Editing a minibinder against a Brevundimonas GIY-YIG nuclease family protein

The target, a GIY-YIG nuclease family protein from Brevundimonas or possibly one domain of it: MAWVPGSAAPPRNDGKGEGLLRNPDAIIAAYIMASRRNGTIYTGVTSDLHDRVWKHKLGTYRGFTDAHCCKGLVWFEPHLGMTEAIAREKQIKKWRRAWKLELIEAANPVWEDLAADWYG

The starting minibinder, 86 residues long: DAEELFEKVLELLQRLIWKAVVRGNWRIYRILMKFFQRLAAIKREMEQGGEGGEEELEALLREIEEAVRSDENREFREIFREIISQ

Backbone model:
């Protein structure tokens, strides 16, 4: 079971199996979710990346779904503020699909879910 | 100049934070987030006409280098060299 220091009072921290379950420092980010490698992608922006990615994963099970529902976090970019993050998100949303795929694959060529261990 | 250095430090921290999150390295993650907050403060001061931005950026860069120096995982040091040497 993953535990983060300073979160809900765990019995002890032995330094094993740690995940970013409740990061007290929220990440402001532009990000891309995907349904699978080279699948449907979704570009978004958030003031709290961990909370937002959790909602994407949960919302897909609630039937707000079609080819646009995406559960894997395949890319993100931390930003210093929401103004910068929003501008980046708008820029990326206007890109052709091929450019978005190049962006993802430059940092994550195998399309791993970067958040796979965040909620365990 | 200060603006060019700012962009390099921003790119560096973005890439280091990305790696720390992917690797689950919470110790270095928390350090990097503190540096990210300092970078935000430096940016605000520079936008208000402050003149000490380059010195503050250079100091921050030295602290980032120290933070990744003792990391047994080469990936952080390699990211640092890649971005700063360019």
């Amino acid at each position: 079971m993953a535990w983060v220091p300073g979160s809900a009072a765990p019995p002890r921290n032995d330094g094993k199996g740690e995940g970013l379950l409740r990061n007290p420092d929220a990440i402001i980010a532009a990000y891309i979710m995907a349904s699978r490698r080279n699948g449907t992608i979704y570009t978004g922006v958030t003031s709290d990346l961990h909370d937002r990615v959790w909602k994407h994963k949960l919302g897909t099970y609630r039937g707000f779904t079609d080819a646009h529902c995406c559960k894997g976090l395949v890319w993100f970019e931390p930003h210093l503020g929401m103004t910068e993050a929003i501008a980046r998100e708008k820029q990326i949303k206007k890109w052709r699909r091929a450019w978005k795929l190049e962006l993802i694959e430059a940092a994550n060529p195998v399309w791993e879910d970067l958040a796979a261990d965040w909620y365990g | 100049d200060a603006e060019e250095l700012f962009e390099k430090v921003l790119e560096l921290l973005q890439r280091l934070i990305w790696k720390a999150v992917v690797r689950g390295n919470w110790r270095i993650y928390r350090i990097l987030m503190k540096f990210f907050q300092r970078l935000a403060a430096i940016k605000r001061e520079m936008e208000q006409g402050g003149e000490g931005g380059e010195e503050e950026l250079e100091a921050l860069l030295r602290e980032i280098e120290e933070a990744v120096r003792s990391d047994e995982n080469r990936e952080f040091r390699e990211i640092f060299r890649e971005i700063i040497s360019q």

The site centers on a target strand running from W75 to P78 and the following loop, which carries H79 and L80. Nearby are the target's helical A107 and its loop residues D25, I27, L114 and W118. The binder meets this largely hydrophobic surface with helices 1 and 2.

All structures and binding outcomes here are computed predictions, with no measurements behind them. Each round makes one edit to the parent sequence, meaning the best design so far. Target residues are labeled as such, and all others belong to the binder.

Round 1 makes F6L in helix 1, where the phenylalanine rests against target L80. The mutant's predicted target binding is diminished, and F6 stays. Leucine makes no lasting contact with the target. It is also hydrophobic but has less reach, which may matter in this starting pose.

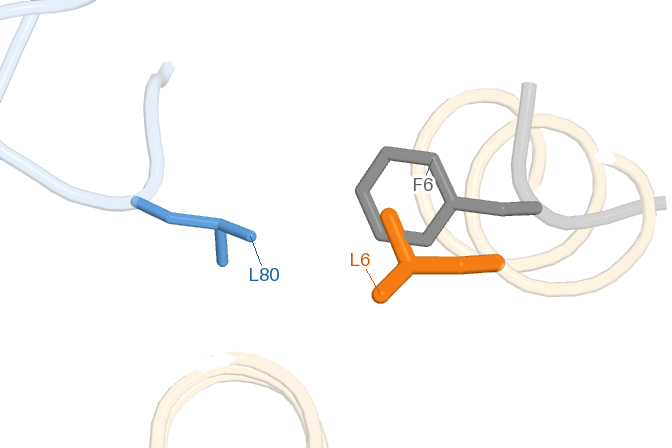
F6L beside target L80, with the old side chain in gray, the new one in orange and the target residue in blue. The close-ups each come from a single predicted structure, whose polar contacts are dashed; some don't hold up in repeat predictions, and the text doesn't count them.

Round 2 tries F36L in helix 2, replacing a ring that spans target P78, H79 and L80. Relative to the parent sequence, modeled binding deteriorates, so the edit is dropped. L36 reaches only target L80, and W18 loses its hydrogen bond to the backbone of target F76. The smaller side chain probably covers too little of the junction between strand and loop.

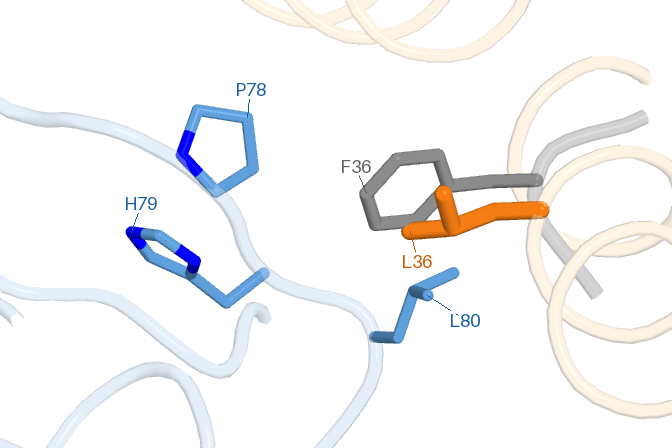
F36L with target P78, H79 and L80.

Round 3 returns to F6 and its contact with target L80, this time with F6I. The variant's predicted affinity is lower than that of the parent sequence, which stands. Isoleucine has no steady partner, and the pose shifts. Neither branched side chain seems able to reach where the ring does.

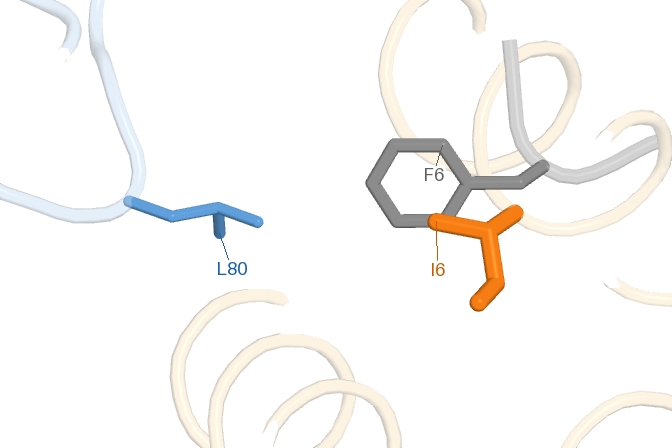
F6I with target L80.

Round 4 makes A40F in helix 2, where alanine's methyl group sits against target L80. Computed binding is diminished in this mutant, and it is set aside. F40 finds no stable contact, and the binder adopts a different pose. A likely reason is that the original arrangement has no room for a ring here.

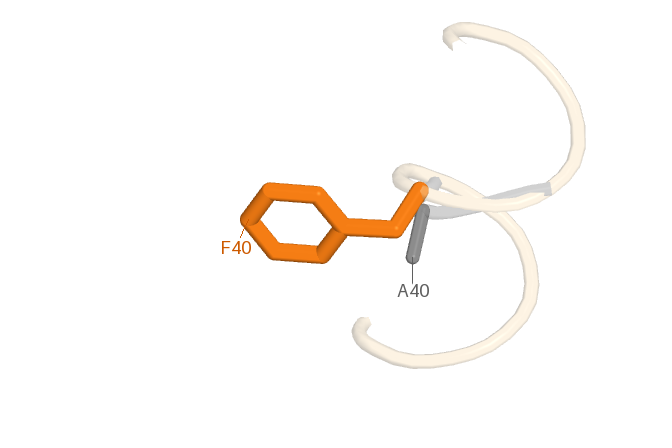
A40F, with the old binder laid onto the new pose and no target residue close enough to draw.

Round 5 tests F36V, again replacing the ring that lies across target P78, H79 and L80. Predicted binding deteriorates relative to the parent sequence, so F36 remains. Valine only grazes target L80, the pose shifts, and the hydrogen bond from W18 to target F76 disappears. As in round 2, lost coverage around target P78 is a plausible cause.

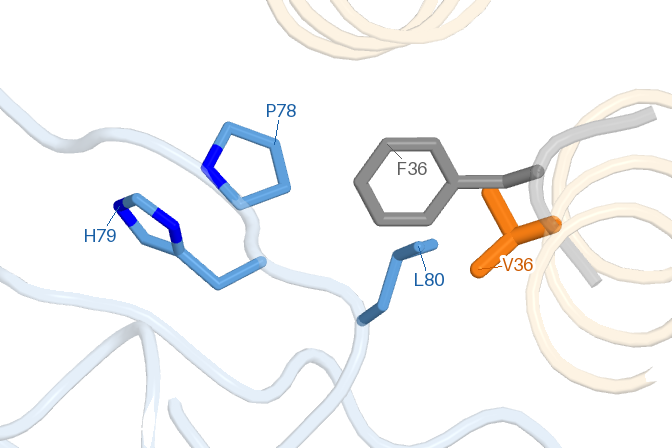
F36V with target P78, H79 and L80.

Round 6 tries A40Y at the alanine that touches target L80. This variant has lower modeled affinity than the parent sequence and is not kept. Tyrosine does pack against target L80, but the binder moves. V21 and W26 gain contact with target I27, and Q37 with target L80, while F6 and L10 leave that leucine and Q14 loses its hydrogen bond to the backbone of target P78. Both large rings tried at position 40 appear to push the binder out of a better fit.

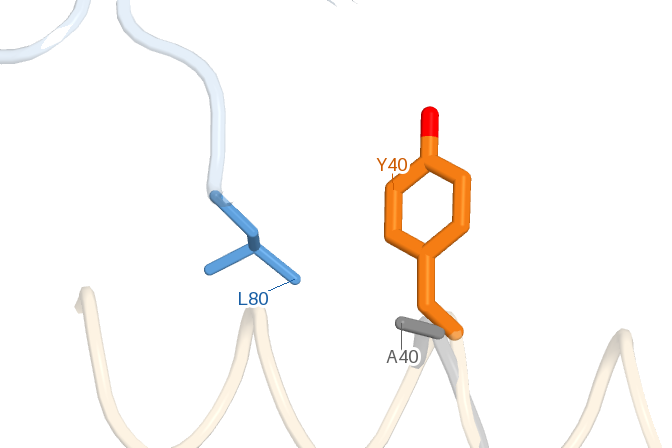
A40Y with target L80, the old binder laid onto the new pose.

Round 7 makes I17L in helix 1, where isoleucine lies against target P78. The mutant's predicted binding is essentially preserved, and without a gain the parent sequence stays. Leucine keeps the same contact, suggesting that either shape suits the proline ring. W18 loses its hydrogen bond to target F76 here too, so that bond may contribute little.

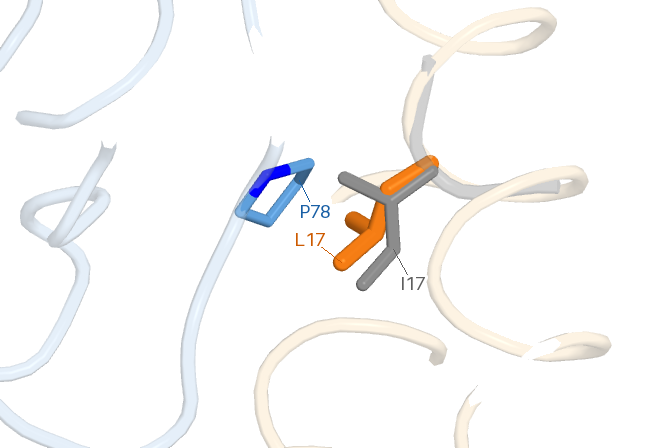
I17L with target P78.

Round 8 makes Y29F in helix 2. The tyrosine hydrogen bonds to the backbone of target D25 and leans on target I27. Relative to the parent sequence, predicted binding improves greatly, and Y29F is carried forward. F29 packs against target P5, D25 and I27, while the hydrogen bond from W18 to target F76 is lost. The edit removes only a hydroxyl. Burying a polar group costs its interactions with water, and this hydrogen bond may not have repaid that cost, whereas a plain ring can settle more freely against the loop.

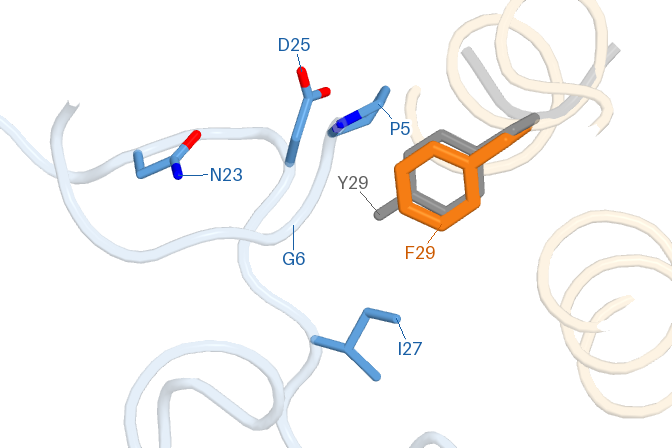
Y29F with target P5, G6, N23, D25 and I27.

Round 9 tries M33L, one turn along helix 2, where methionine just brushes target P24, D25 and A26. The variant's computed affinity is far lower than that of the new parent sequence, so M33 stays. Leucine packs against target D25. Its branched end may sit poorly by that polar residue, but the contacts do not explain so large a loss.

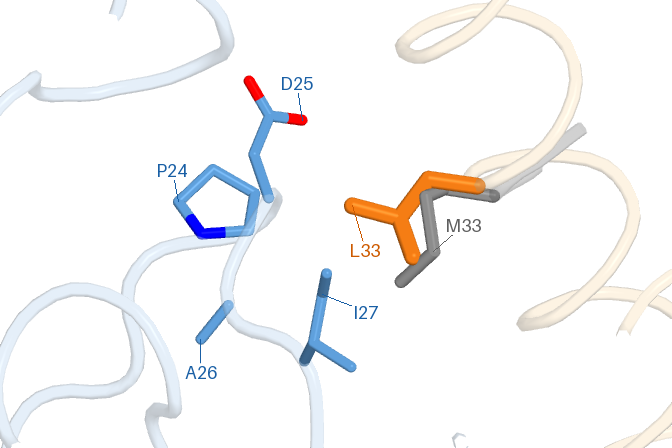
M33L with target P24, D25, A26 and I27.

Round 10 makes K43I in helix 2, replacing a lysine that forms a salt bridge with target E84. Target binding is predicted to diminish, and the mutant is discarded. Isoleucine makes only glancing contact with target L80, which probably cannot compensate for the lost charge pair.

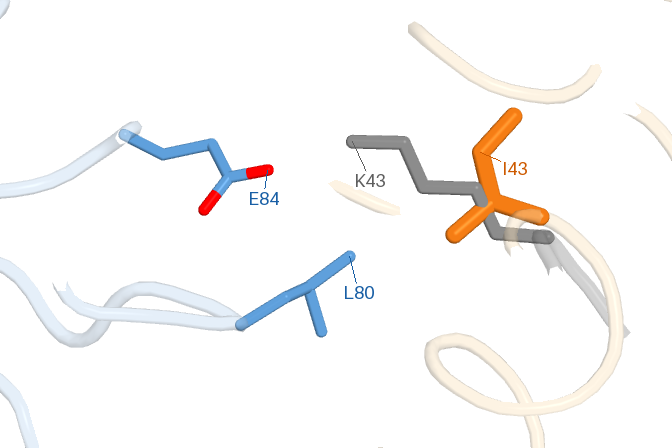
K43I with target L80 and E84.

Round 11 tests Q14M in helix 1. The glutamine both packs against target P78 and hydrogen bonds to its backbone. Modeled binding deteriorates sharply against the parent sequence, and Q14 is retained. The mutant cannot be placed on the target with confidence, so its contacts are unknown. Methionine is similar in size but cannot donate a hydrogen bond from its side chain, which suggests that the amide helps fix the binder's position along the strand.

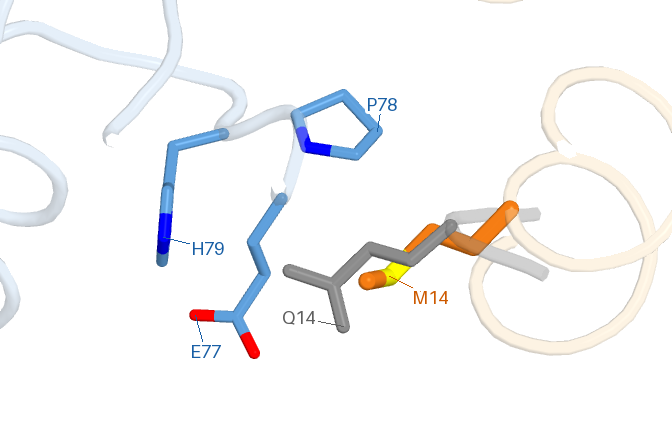
Q14M with target E77, P78 and H79.

Round 12 makes W18L in helix 1, where tryptophan now contacts target W75, F76, A107 and L114. The variant's predicted affinity is higher, and W18L joins Y29F in the parent sequence. Leucine keeps target W75, F76 and A107 as the pose shifts. Q14 gains packing with target E77, I17 with target F76, and V22 with target L114. In exchange, V21 leaves target W118, F29 leaves target I27, and A40 leaves target L80. With its hydrogen bond already gone, the bulky indole may have been keeping helix 1 from a closer fit to the strand.

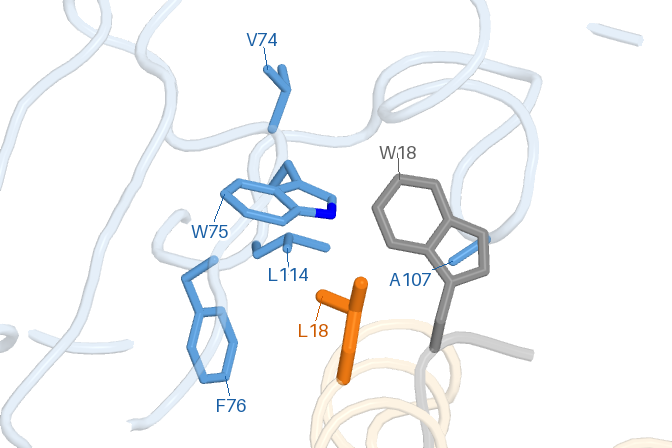
W18L with target V74, W75, F76, A107 and L114.

Round 13 repeats F36L in this new background, where the ring still covers target P78, H79 and L80. The mutant's computed binding is roughly preserved, and the parent sequence keeps F36. Leucine now touches target P78 as well as L80, which it did not manage in round 2. That retained contact may explain the different outcome, and it shows why an edit can be worth retesting after a pose changes.

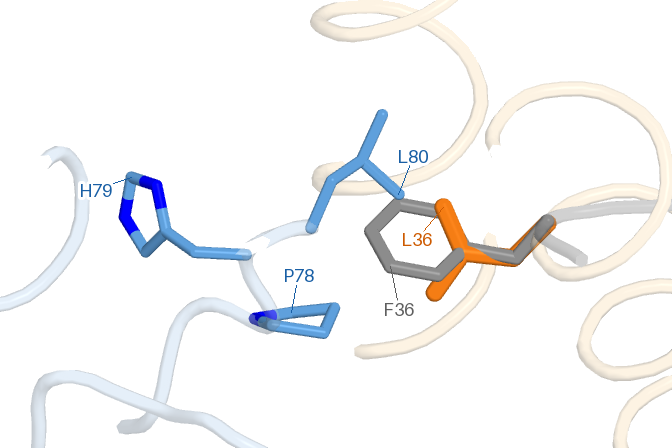
F36L in round 13, with target P78, H79 and L80.

Round 14 tries L18I at the leucine that meets target W75, F76 and A107. Relative to the parent sequence, predicted binding is about unchanged, so L18 stays. Isoleucine holds those partners and adds target L114, while W26 picks up target V4. Either medium-sized aliphatic side chain seems to fit, and the added contacts bring no clear benefit.

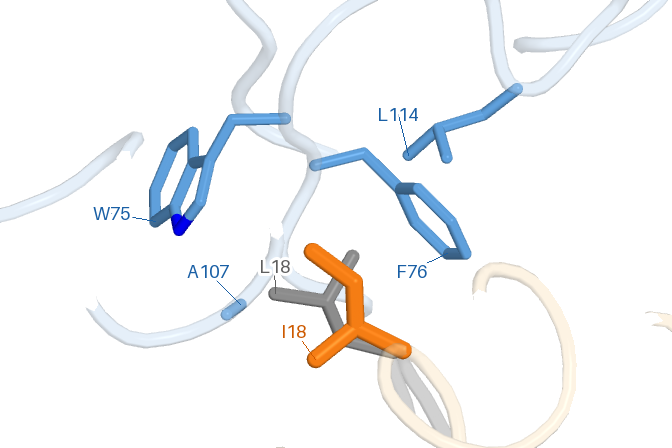
L18I with target W75, F76, A107 and L114.

Round 15 makes D71P in a binder loop, where aspartate has no persistent contact with the target. The variant's expected affinity is similar to that of the parent sequence, and it is not adopted. Proline makes no steady contact either. It can stiffen a loop, but any such effect seems to matter little to this interface.

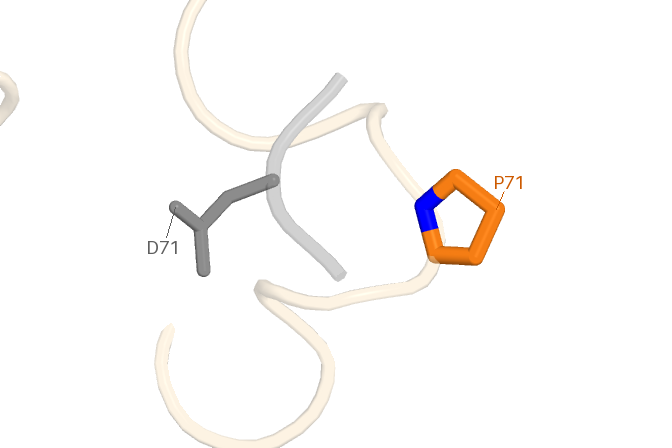
D71P, with the old binder laid onto the new pose and no target residue near enough to show.

Round 16 tests F6M at the ring that still rests on target L80. Modeled target binding is largely preserved in the mutant, and F6 stays. Like leucine and isoleucine earlier, methionine has no steady contact, but this time K43 gains packing against target L80. That may compensate, or the current parent sequence may simply depend less on position 6.

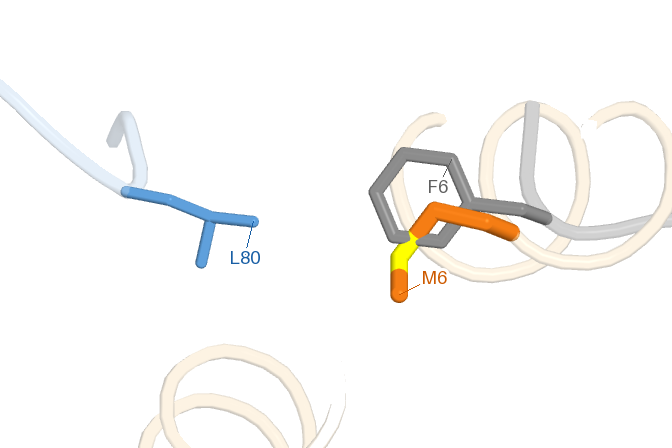
F6M with target L80.

Round 17 makes M33I, with the methionine now lying against target I27. Predicted binding persists at about the level of the parent sequence, which is retained. Isoleucine keeps the same contact, so branching alone is unlikely to explain the result for M33L. The two edits were made in different backgrounds, however, so the effects of shape and pose cannot be separated.

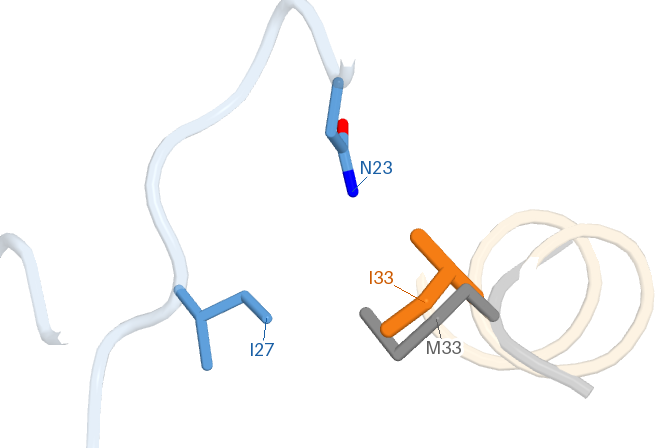
M33I with target N23 and I27.

Round 18 tries W26V in helix 2, where tryptophan only skims target W118. The variant's computed affinity is similar, and the parent sequence is unchanged. Valine packs against target W3 instead. Such a large change in size with so little effect suggests that this position is peripheral.

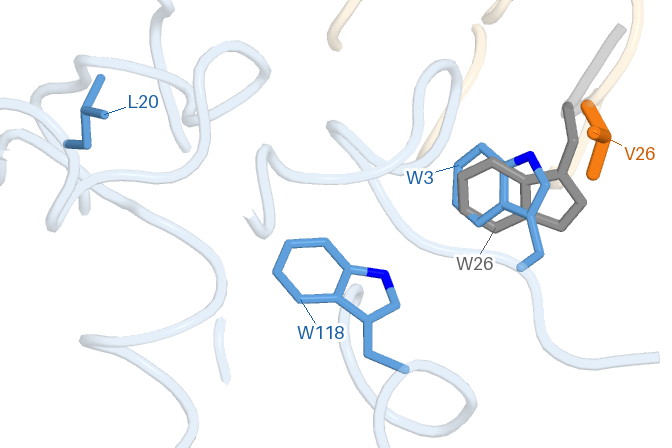
W26V with target W3, L20 and W118.

The best design overall carries W18L and Y29F. It is predicted to bind far better than the starting design, and its interface is modeled with confidence.

Its sequence: DAEELFEKVLELLQRLILKAVVRGNWRIFRILMKFFQRLAAIKREMEQGGEGGEEELEALLREIEEAVRSDENREFREIFREIISQ

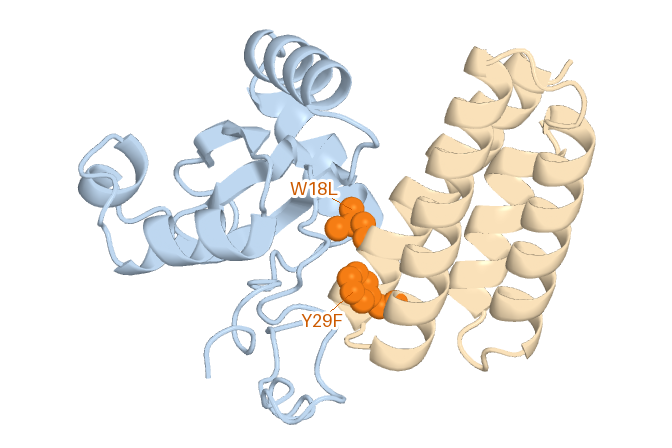
The whole final complex, with the target in pale blue, the binder in pale orange and the side chains that differ from the start, L18 and F29, as orange spheres.

The predictions favor a binder that lays hydrophobic side chains along the target strand from W75 to P78, with glutamine at position 14 hydrogen bonding to the backbone of target P78. Positions 17 and 18 suit leucine or isoleucine, and V21 adds contact with target F76. V22 against target L114 and a hydrogen bond from K19 to the backbone of target A107 extend this face, although positions 19, 21 and 22 were never edited. Around target L80, the modeled interface uses F6, L10, F36 and L39, and position 36 does best with a hydrophobic side chain that also reaches target P78. Phenylalanine is strongly favored over tyrosine at position 29, though it is no longer a main contact in the final pose. In that pose, either methionine or isoleucine at position 33 can meet target I27.

The predictions disfavor methionine at position 14, large aromatic rings at position 40 and, in the backgrounds tested, tryptophan at 18, leucine at 33 and isoleucine in place of K43. Smaller side chains at positions 6 and 36 are predicted to weaken the starting design, and those tried later are tolerated without gain, so phenylalanine remains the safer choice at both.